The target is a YukD-family type VII secretion protein from Limosilactobacillus.

Target sequence: MATTPLMRISIQLHGQTWDLQIPRQMTLTNLATQLPDALAGLRVSLPPRFTLAITNKRLVVDRRSALGNYPLNDGDQLRVISHEV

Starting minibinder: MIIIIVTKHGVYARRVGSNMKLIVPLPKSKRKRRELVRELIRYMRSLYGPDEEVEIIDKDGLLENN

Co-folded model of the target and the binder:
């Protein structure tokens, strides 16, 4: 894969962990937009309004910045944060 | 079997029986979409074997210019 470098990150949902491979230029905004479709065939429920955050370290990620620009290791975890209002 | 799904929200790839999900943004042009799918097939076969069966699901015709 010479043209699109990938990074590996996990997401924890309902006590389950899913391994994701995403382009390093992916943003949290783009990922949150795509996640419902990516998980639809697996009967995984997502809140109607949510954001994503890194859960296993104290790292604030600009949701419009490429995730590859942050000091993330393979297997670092995302958590779905519900913003039910 | 490798499954590639093309939607207006993105392009997704996985292997049946794996908990791994590959998630890539949908390119704007049809030509770049086709190039992406070919690259994804090559990548997934590099991981799981050159003879892996591939199914492409493109319900909205996003790879085709009619």
């Amino acid at each position: 894969m010479a043209t699109t470098p990938l990074m590996r990150i996990s997401i924890q949902l309902h006590g389950q962990t899913w391994d994701l491979q995403i382009p390093r230029q992916m943003t949290l905004t783009n990922l949150a937009t795509q996640l419902p479709d990516a998980l639809a065939g697996l009967r995984v429920s997502l809140p109607p309004r949510f954001t994503l955050a890194i859960t296993n370290k104290r790292l604030v990620v600009d949701r419009r910045s490429a995730l590859g620009n942050y000091p993330l290791n393979d297997g670092d975890q995302l958590r779905v944060i519900s913003h039910e209002v | 079997m490798i499954i590639i799904i093309v939607t207006k929200h993105g392009v997704y790839a996985r292997r049946v029986g794996s908990n791994m999900k590959l998630i890539v943004p949908l390119p704007k042009s049809k030509r770049k979409r086709r190039e992406l799918v070919r690259e994804l097939i090559r990548y997934m076969r590099s991981l799981y074997g050159p003879d892996e069966e591939v199914e492409i699901i493109d319900k909205d015709g996003l790879l085709e210019n009619n």

All structures and changes in binding described here are computed, not measured.

Trial 1 combines His9→Asp, Gly10→Pro, Val11→Ile and Leu40→Tyr. The binder's loop residue His9 rests on target Asp37. In strand 2, Gly10 grazes target Gln34 and Val11 has no lasting contact, while Leu40 in helix 1 just reaches target Met1. As a variant of the starting design, this combination is a weaker predicted binder. No reliable bound structure emerges. Charge repulsion from target Asp37 or a proline-distorted strand could be responsible, but the swaps cannot be judged separately.

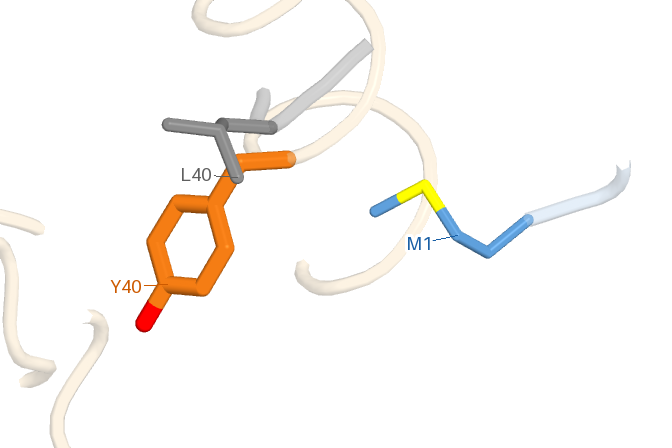
Leu40→Tyr near target Met1, overlaid on the earlier design's pose, with the old side chain gray, the new one orange and target residues blue. Each close-up shows one of several predicted models, with close polar atoms joined by dashes; the text counts only contacts that most of the models share.

Trial 2 is Ile23→Ser, in binder strand 3. Ile23 pairs its backbone with that of target Gln21 and sets its side chain against target Leu31, Gln34 and Ala38. In predicted binding against the current lead, still the starting design, a large advantage goes to the lead. The variant cannot be placed with confidence. Small, polar serine probably leaves this largely nonpolar patch uncovered.

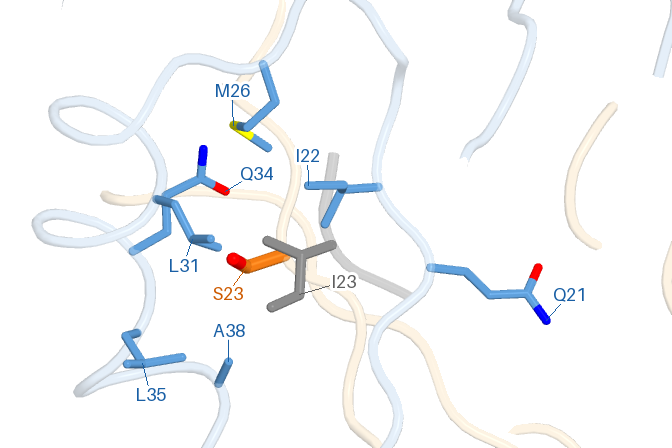
Ile23→Ser on the earlier design's pose, among target Gln21, Leu31, Gln34 and Ala38.

Trial 3, Ile23→Tyr, replaces the same contact with target Leu31, Gln34 and Ala38. If tyrosine is engineered in here, the target is expected to find the binder a far looser partner. Again there is no dependable pose. Taken with serine, the result suggests a site of limited size that suits neither a small polar group nor a long, hydroxyl-tipped ring.

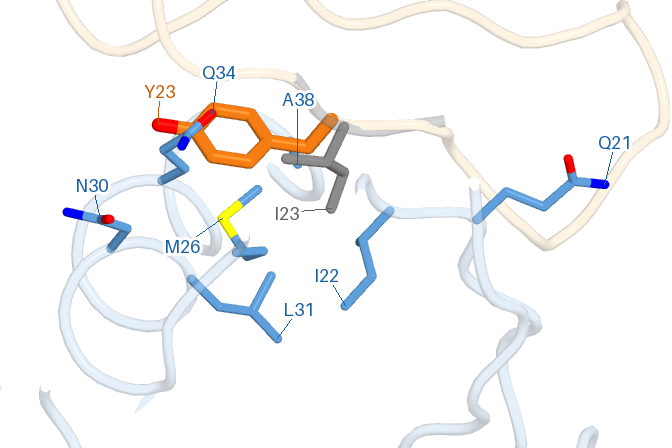
Ile23→Tyr on the earlier design's pose, beside target Met26, Leu31, Gln34 and Ala38.

Trial 4 makes Leu40→Phe in binder helix 1, where leucine only brushes target Met1. In summary, the prediction is a setback. The bound arrangement is uncertain, and so faint a contact explains little. The ring might instead disturb the binder's own packing.

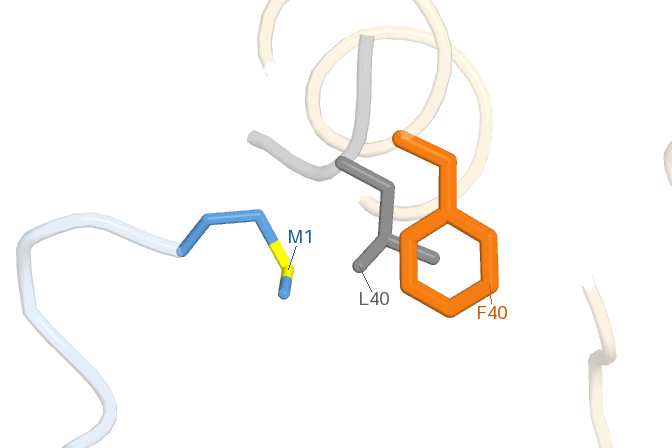
Leu40→Phe next to target Met1.

Trial 5 is Leu22→Pro, at a strand 3 residue in light contact with target Leu6 and Gln21. The variant's predicted affinity sinks far below that of the current lead. No trustworthy pose results, but the backbone is a likely cause. Proline lacks an amide hydrogen and fits poorly in β-strands, and here it falls between binder residues 21 and 23, both of which pair with the target's backbone.

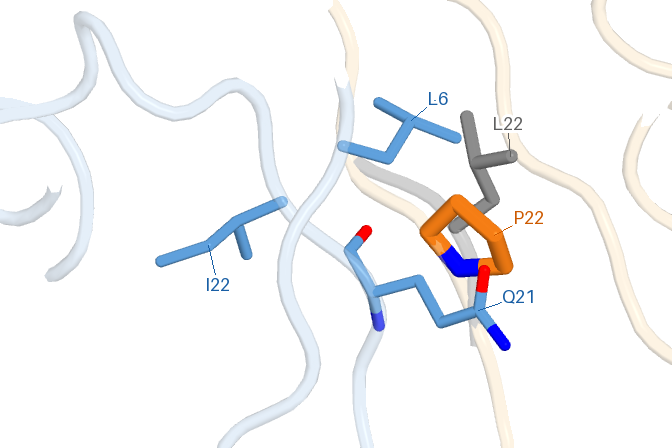
Leu22→Pro with target Leu6, Gln21 and Ile22.

Trial 6, Ile23→Val, removes one carbon from the side chain lying against target Leu31, Gln34 and Ala38. As a variant of the current lead, it is modelled as a weaker binder. Its placement is unresolved, though the loss is smaller than with serine or tyrosine. Valine keeps the nonpolar, strand-friendly character of isoleucine but probably fills the site less completely.

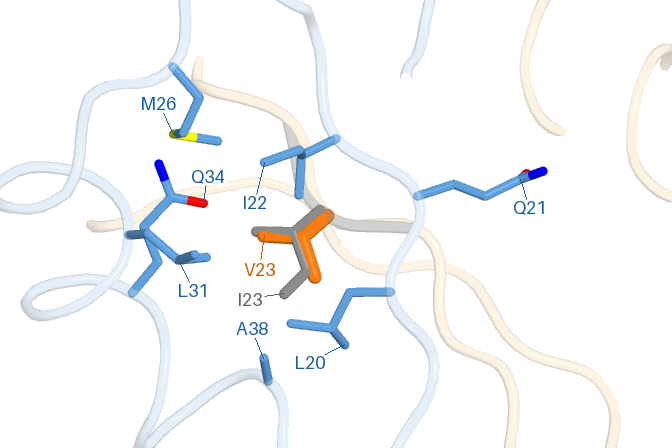
Ile23→Val among target Leu20, Ile22, Leu31, Gln34 and Ala38.

Trial 7 puts Gly10→Leu into binder strand 2, where glycine skims target Gln34. Against the current lead, computed binding favors the lead by a wide margin. The model settles on no clear complex. There may be no room for a side chain so near the target's helix, or the binder may need a backbone bend that glycine adopts more easily.

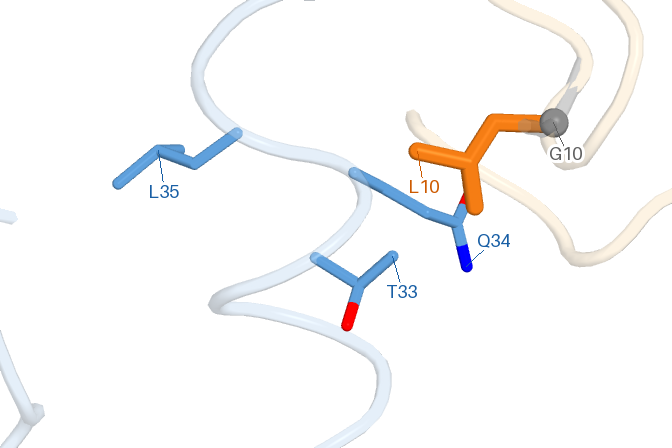
Gly10→Leu on the earlier design's pose, near target Thr33, Gln34 and Leu35.

Trial 8 is Tyr43→Val in binder helix 1. The tyrosine lies against target Met1 and Leu6 and hydrogen-bonds to target Gln21. With valine built in, the target is predicted to find the binder a looser partner. The new contacts cannot be assigned, but valine has no hydroxyl for that bond and is probably too short to reach the nonpolar pair.

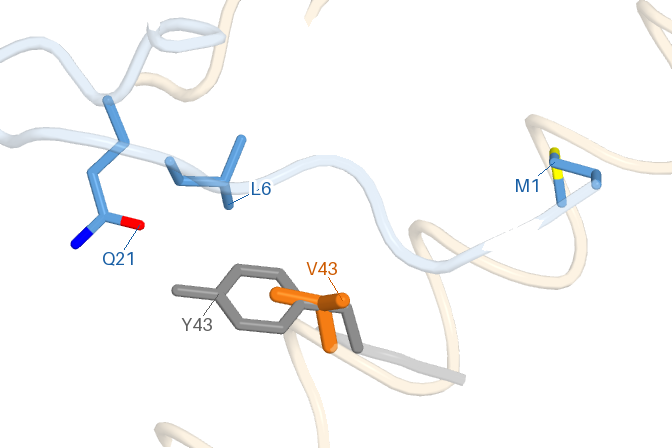
Tyr43→Val facing target Met1, Leu6 and Gln21.

Trial 9 brings together Thr7→Glu, Tyr12→Thr, Val24→Leu and Pro25→Tyr. Thr7 in strand 1 grazes target Asp37. Tyr12 in strand 2 covers target Asp37 and Ala38 and bonds to the backbone of target Gln34. Val24 in strand 3 meets target Pro23, and the loop residue Pro25 meets target Met26. The predicted net result is a setback. Without a reliable pose, no single swap can be blamed, although losing the ring at 12 and adding an acid near target Asp37 are plausible costs.

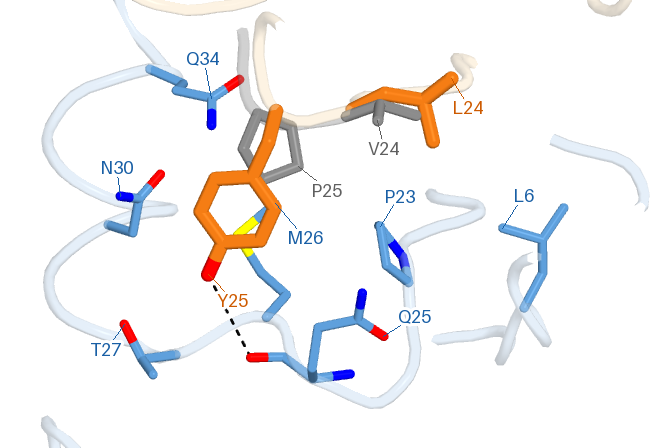
Pro25→Tyr and Val24→Leu near target Leu6, Pro23, Met26 and Gln34.

Trial 10 is Val24→Trp, at the strand 3 position resting on target Pro23. The variant's predicted affinity rises above that of the current lead. Tryptophan keeps that contact and extends to target Met1, Thr4 and Leu6, while the backbones of binder Trp24 and His9 both gain hydrogen bonds to target Gln34. The larger side chain probably buries surface that valine cannot reach. The swap is carried forward.

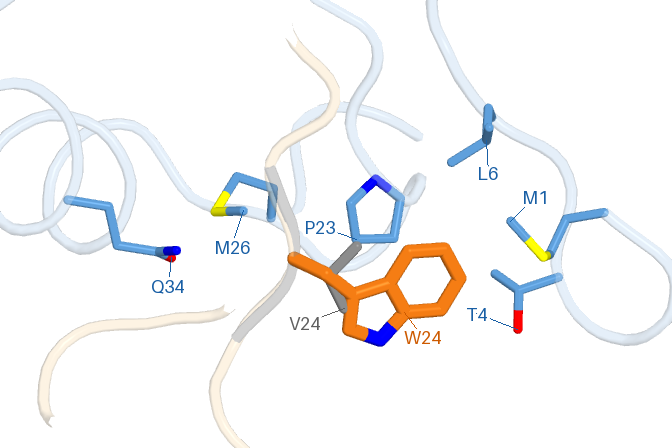
Val24→Trp with target Met1, Thr4, Leu6, Pro23 and Gln34.

Trial 11 makes Lys21→Ile in strand 3. Binder Lys21 pairs backbones with target Asp19 and Gln21, bonds to the backbone of target Ala38 and leans on target Leu42. As a variant of the current lead, this is a stronger predicted binder. The strand pairing persists, isoleucine meets target Trp18, and binder Arg14 takes over the contact with target Leu42. A branched, nonpolar residue likely suits both the strand and this greasy surface, outweighing the loss of lysine's bond and of the one from binder His9 to target Gln34. Ile21 is kept.

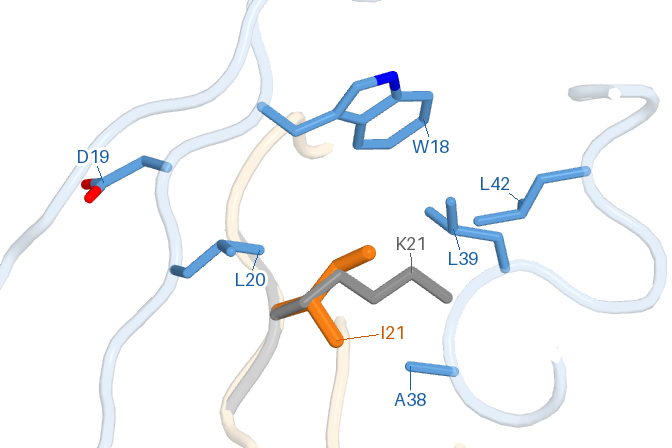
Lys21→Ile beside target Trp18, Asp19, Leu20, Ala38 and Leu42.

Trial 12 combines His9→Lys, Tyr12→Met, Ile21→Ser and Tyr43→Asn. In the lead, His9 contacts target Thr33 and Asp37, and Tyr12 covers target Gln34, Asp37 and Ala38. Ile21 meets target Trp18, and Tyr43 reaches target Leu6 and Gln21. In predicted binding, the advantage goes to the current lead. Lys9 gains backbone bonds to target Asn30 and Gln34, but Met12 holds only target Ala38, Ser21 retains only its backbone pairing, and Asn43 makes no lasting contact. Binder Ile23 also trades target Ala38 for Met26. The combined loss of nonpolar packing is the likely cost.

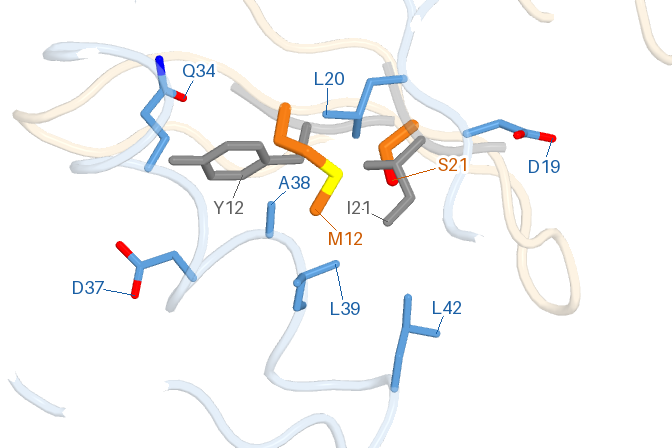
Ile21→Ser and Tyr12→Met with target Asp19, Leu20, Gln34, Asp37 and Ala38.

Trial 13 is Ile5→Glu, at a strand 1 position with no consistent target contact. If it is engineered into the binder, the target is expected to find an essentially unchanged partner. Glutamate just reaches target Asp37, binder His9 regains its backbone bond to target Gln34, and binder Ile21 meets target Leu20. Position 5 seems too peripheral for the charge to matter much. The lead keeps Ile5.

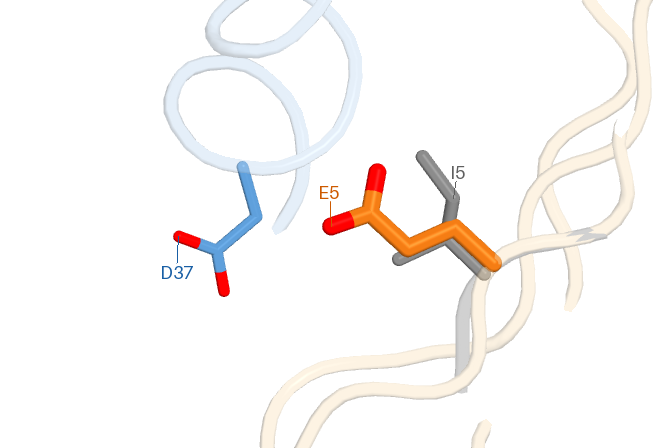
Ile5→Glu near target Asp37.

Trial 14 makes Trp24→Leu, where the lead's tryptophan now lies on target Thr4, Leu6 and Pro23. In summary, the prediction is an improvement. Leucine sits against target Met1 and Pro23, and the backbone bonds from binder positions 9 and 24 to target Gln34 return, though binder Pro25 leaves target Met26. Leucine may offer more reach than valine while letting the backbone settle better than tryptophan does. Leu24 joins the lead, which suggests that the loss in trial 9 came from the swaps accompanying it.

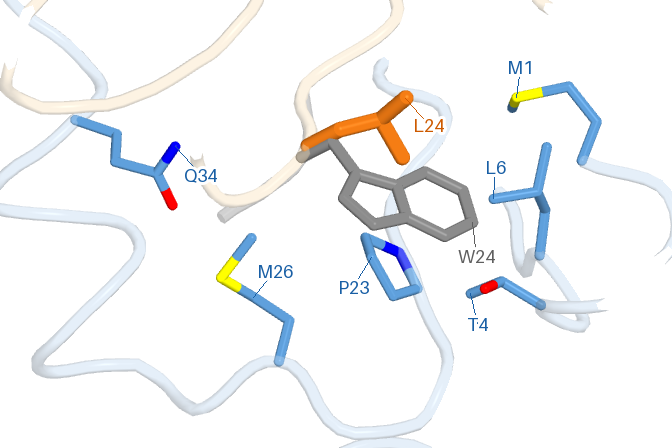
Trp24→Leu among target Met1, Thr4, Leu6, Pro23 and Gln34.

Trial 15 is Tyr12→Phe. The tyrosine lies across target Gln34, Asp37 and Ala38 and hydrogen-bonds to the backbone of that glutamine. The variant's predicted affinity stays about level with the current lead. Phenylalanine loses the bond but preserves the packing, so the ring appears to matter more than the hydroxyl. The lead is unchanged.

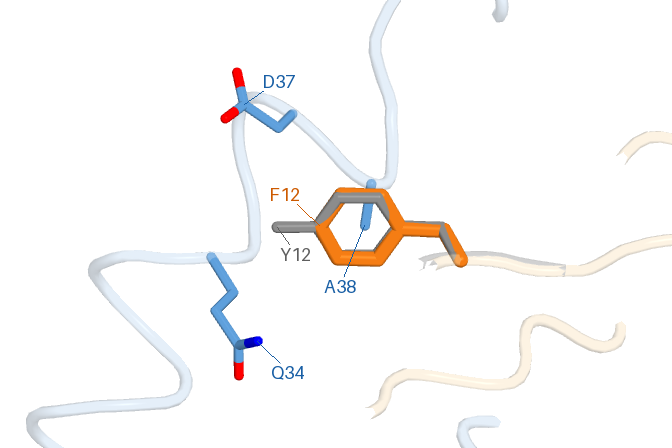
Tyr12→Phe against target Gln34, Asp37 and Ala38.

Trial 16 combines His9→Lys, Tyr12→Phe, Arg14→His and Ile23→Leu. His9 bonds to target Gln34 and Asp37, Tyr12 covers the same helix, and Arg14 in strand 2 rests on target Leu42. Ile23 nestles among target Leu20, Ile22, Leu31, Gln34 and Ala38. As a variant of the current lead, the set is computed to be a stronger binder.

Lys9 keeps the backbone bond to target Gln34 and lies against target Asp37, while Phe12 and His14 preserve their predecessors' packing. Leu23 holds the same site except for target Leu31, and binder Ile21 gains target Leu42. A positive charge beside the aspartate may help, as may a better fit along strand 3. Only Phe12 has been tried alone, with a neutral result, so no single swap earns the credit. All four are carried forward.

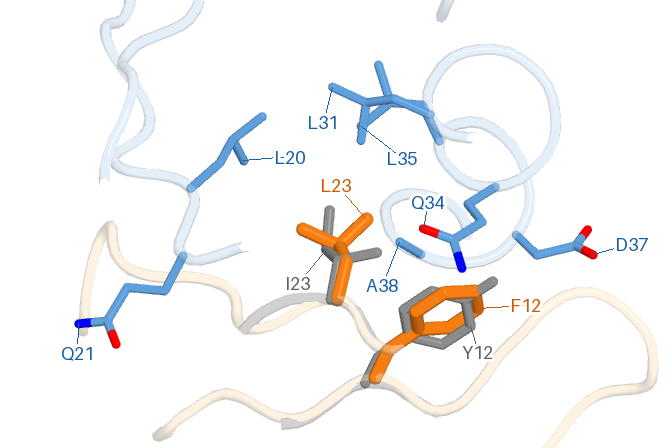
Ile23→Leu and Tyr12→Phe with target Leu20, Leu31, Gln34, Asp37 and Ala38.

Trial 17 makes Phe12→His, Asn19→Val, Met20→Tyr and Leu22→Ser. Phe12 covers target Gln34, Asp37 and Ala38, and the loop residue Asn19 bonds to the backbones of target Thr17 and Asp19. In strand 3, Met20 lies on target Asp19 and Gln21, and Leu22 on target Leu6 and Gln21. In predicted binding, the current lead has a large advantage.

His12 loses target Gln34, Val19 trades the bond to target Thr17 for contact with Trp18, and Tyr20 shifts from target Gln21 to Arg8. Ser22 bonds to target Gln21, but both it and binder Tyr43 lose target Leu6. Uncovering that leucine and placing a more polar ring on the target's helix probably outweigh the new contacts, though the effects cannot be separated.

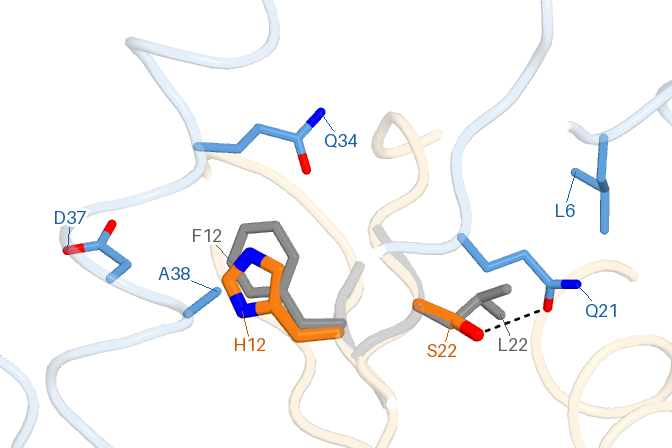
Phe12→His and Leu22→Ser near target Leu6, Gln21, Gln34, Asp37 and Ala38.

The best design overall is the trial 16 variant, which carries His9→Lys, Tyr12→Phe, Arg14→His, Lys21→Ile, Ile23→Leu and Val24→Leu. It ranks far above the start in predicted binding, and its interface is modelled with confidence.

Final sequence: MIIIIVTKKGVFAHRVGSNMILLLPLPKSKRKRRELVRELIRYMRSLYGPDEEVEIIDKDGLLENN

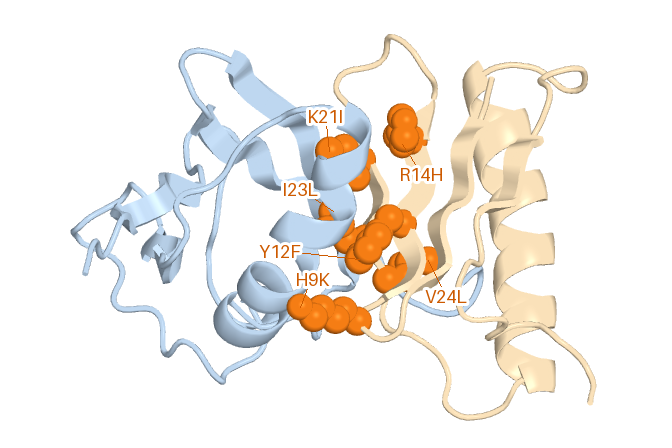
The whole final complex, with the target pale blue, the binder pale orange and the side chains that differ from the start as orange spheres.

The predictions favor a binder that extends the target's β-sheet, pairing the backbone of binder residues 19, 21 and 23 with target Asp19 and Gln21, and lines that strand with medium-sized nonpolar side chains. Position 21 favors isoleucine against target Trp18, Leu20 and Leu42. Position 23 takes leucine or isoleucine between the target's strand and helix. At position 24, beside target Pro23, leucine ranks above tryptophan and tryptophan above valine.

Around that strand, the models favor phenylalanine or tyrosine at binder position 12 to cover the target's helix, and Leu22 and Tyr43 to cover target Leu6 and Gln21. Binder Lys9 and His14 fit near target Asp37 and Leu42 respectively, though their individual value is untested. The predictions argue against proline within the pairing strand, a smaller, polar or aromatic residue at 23, bulk in place of Gly10, a ring in place of Leu40, and a short side chain at 43.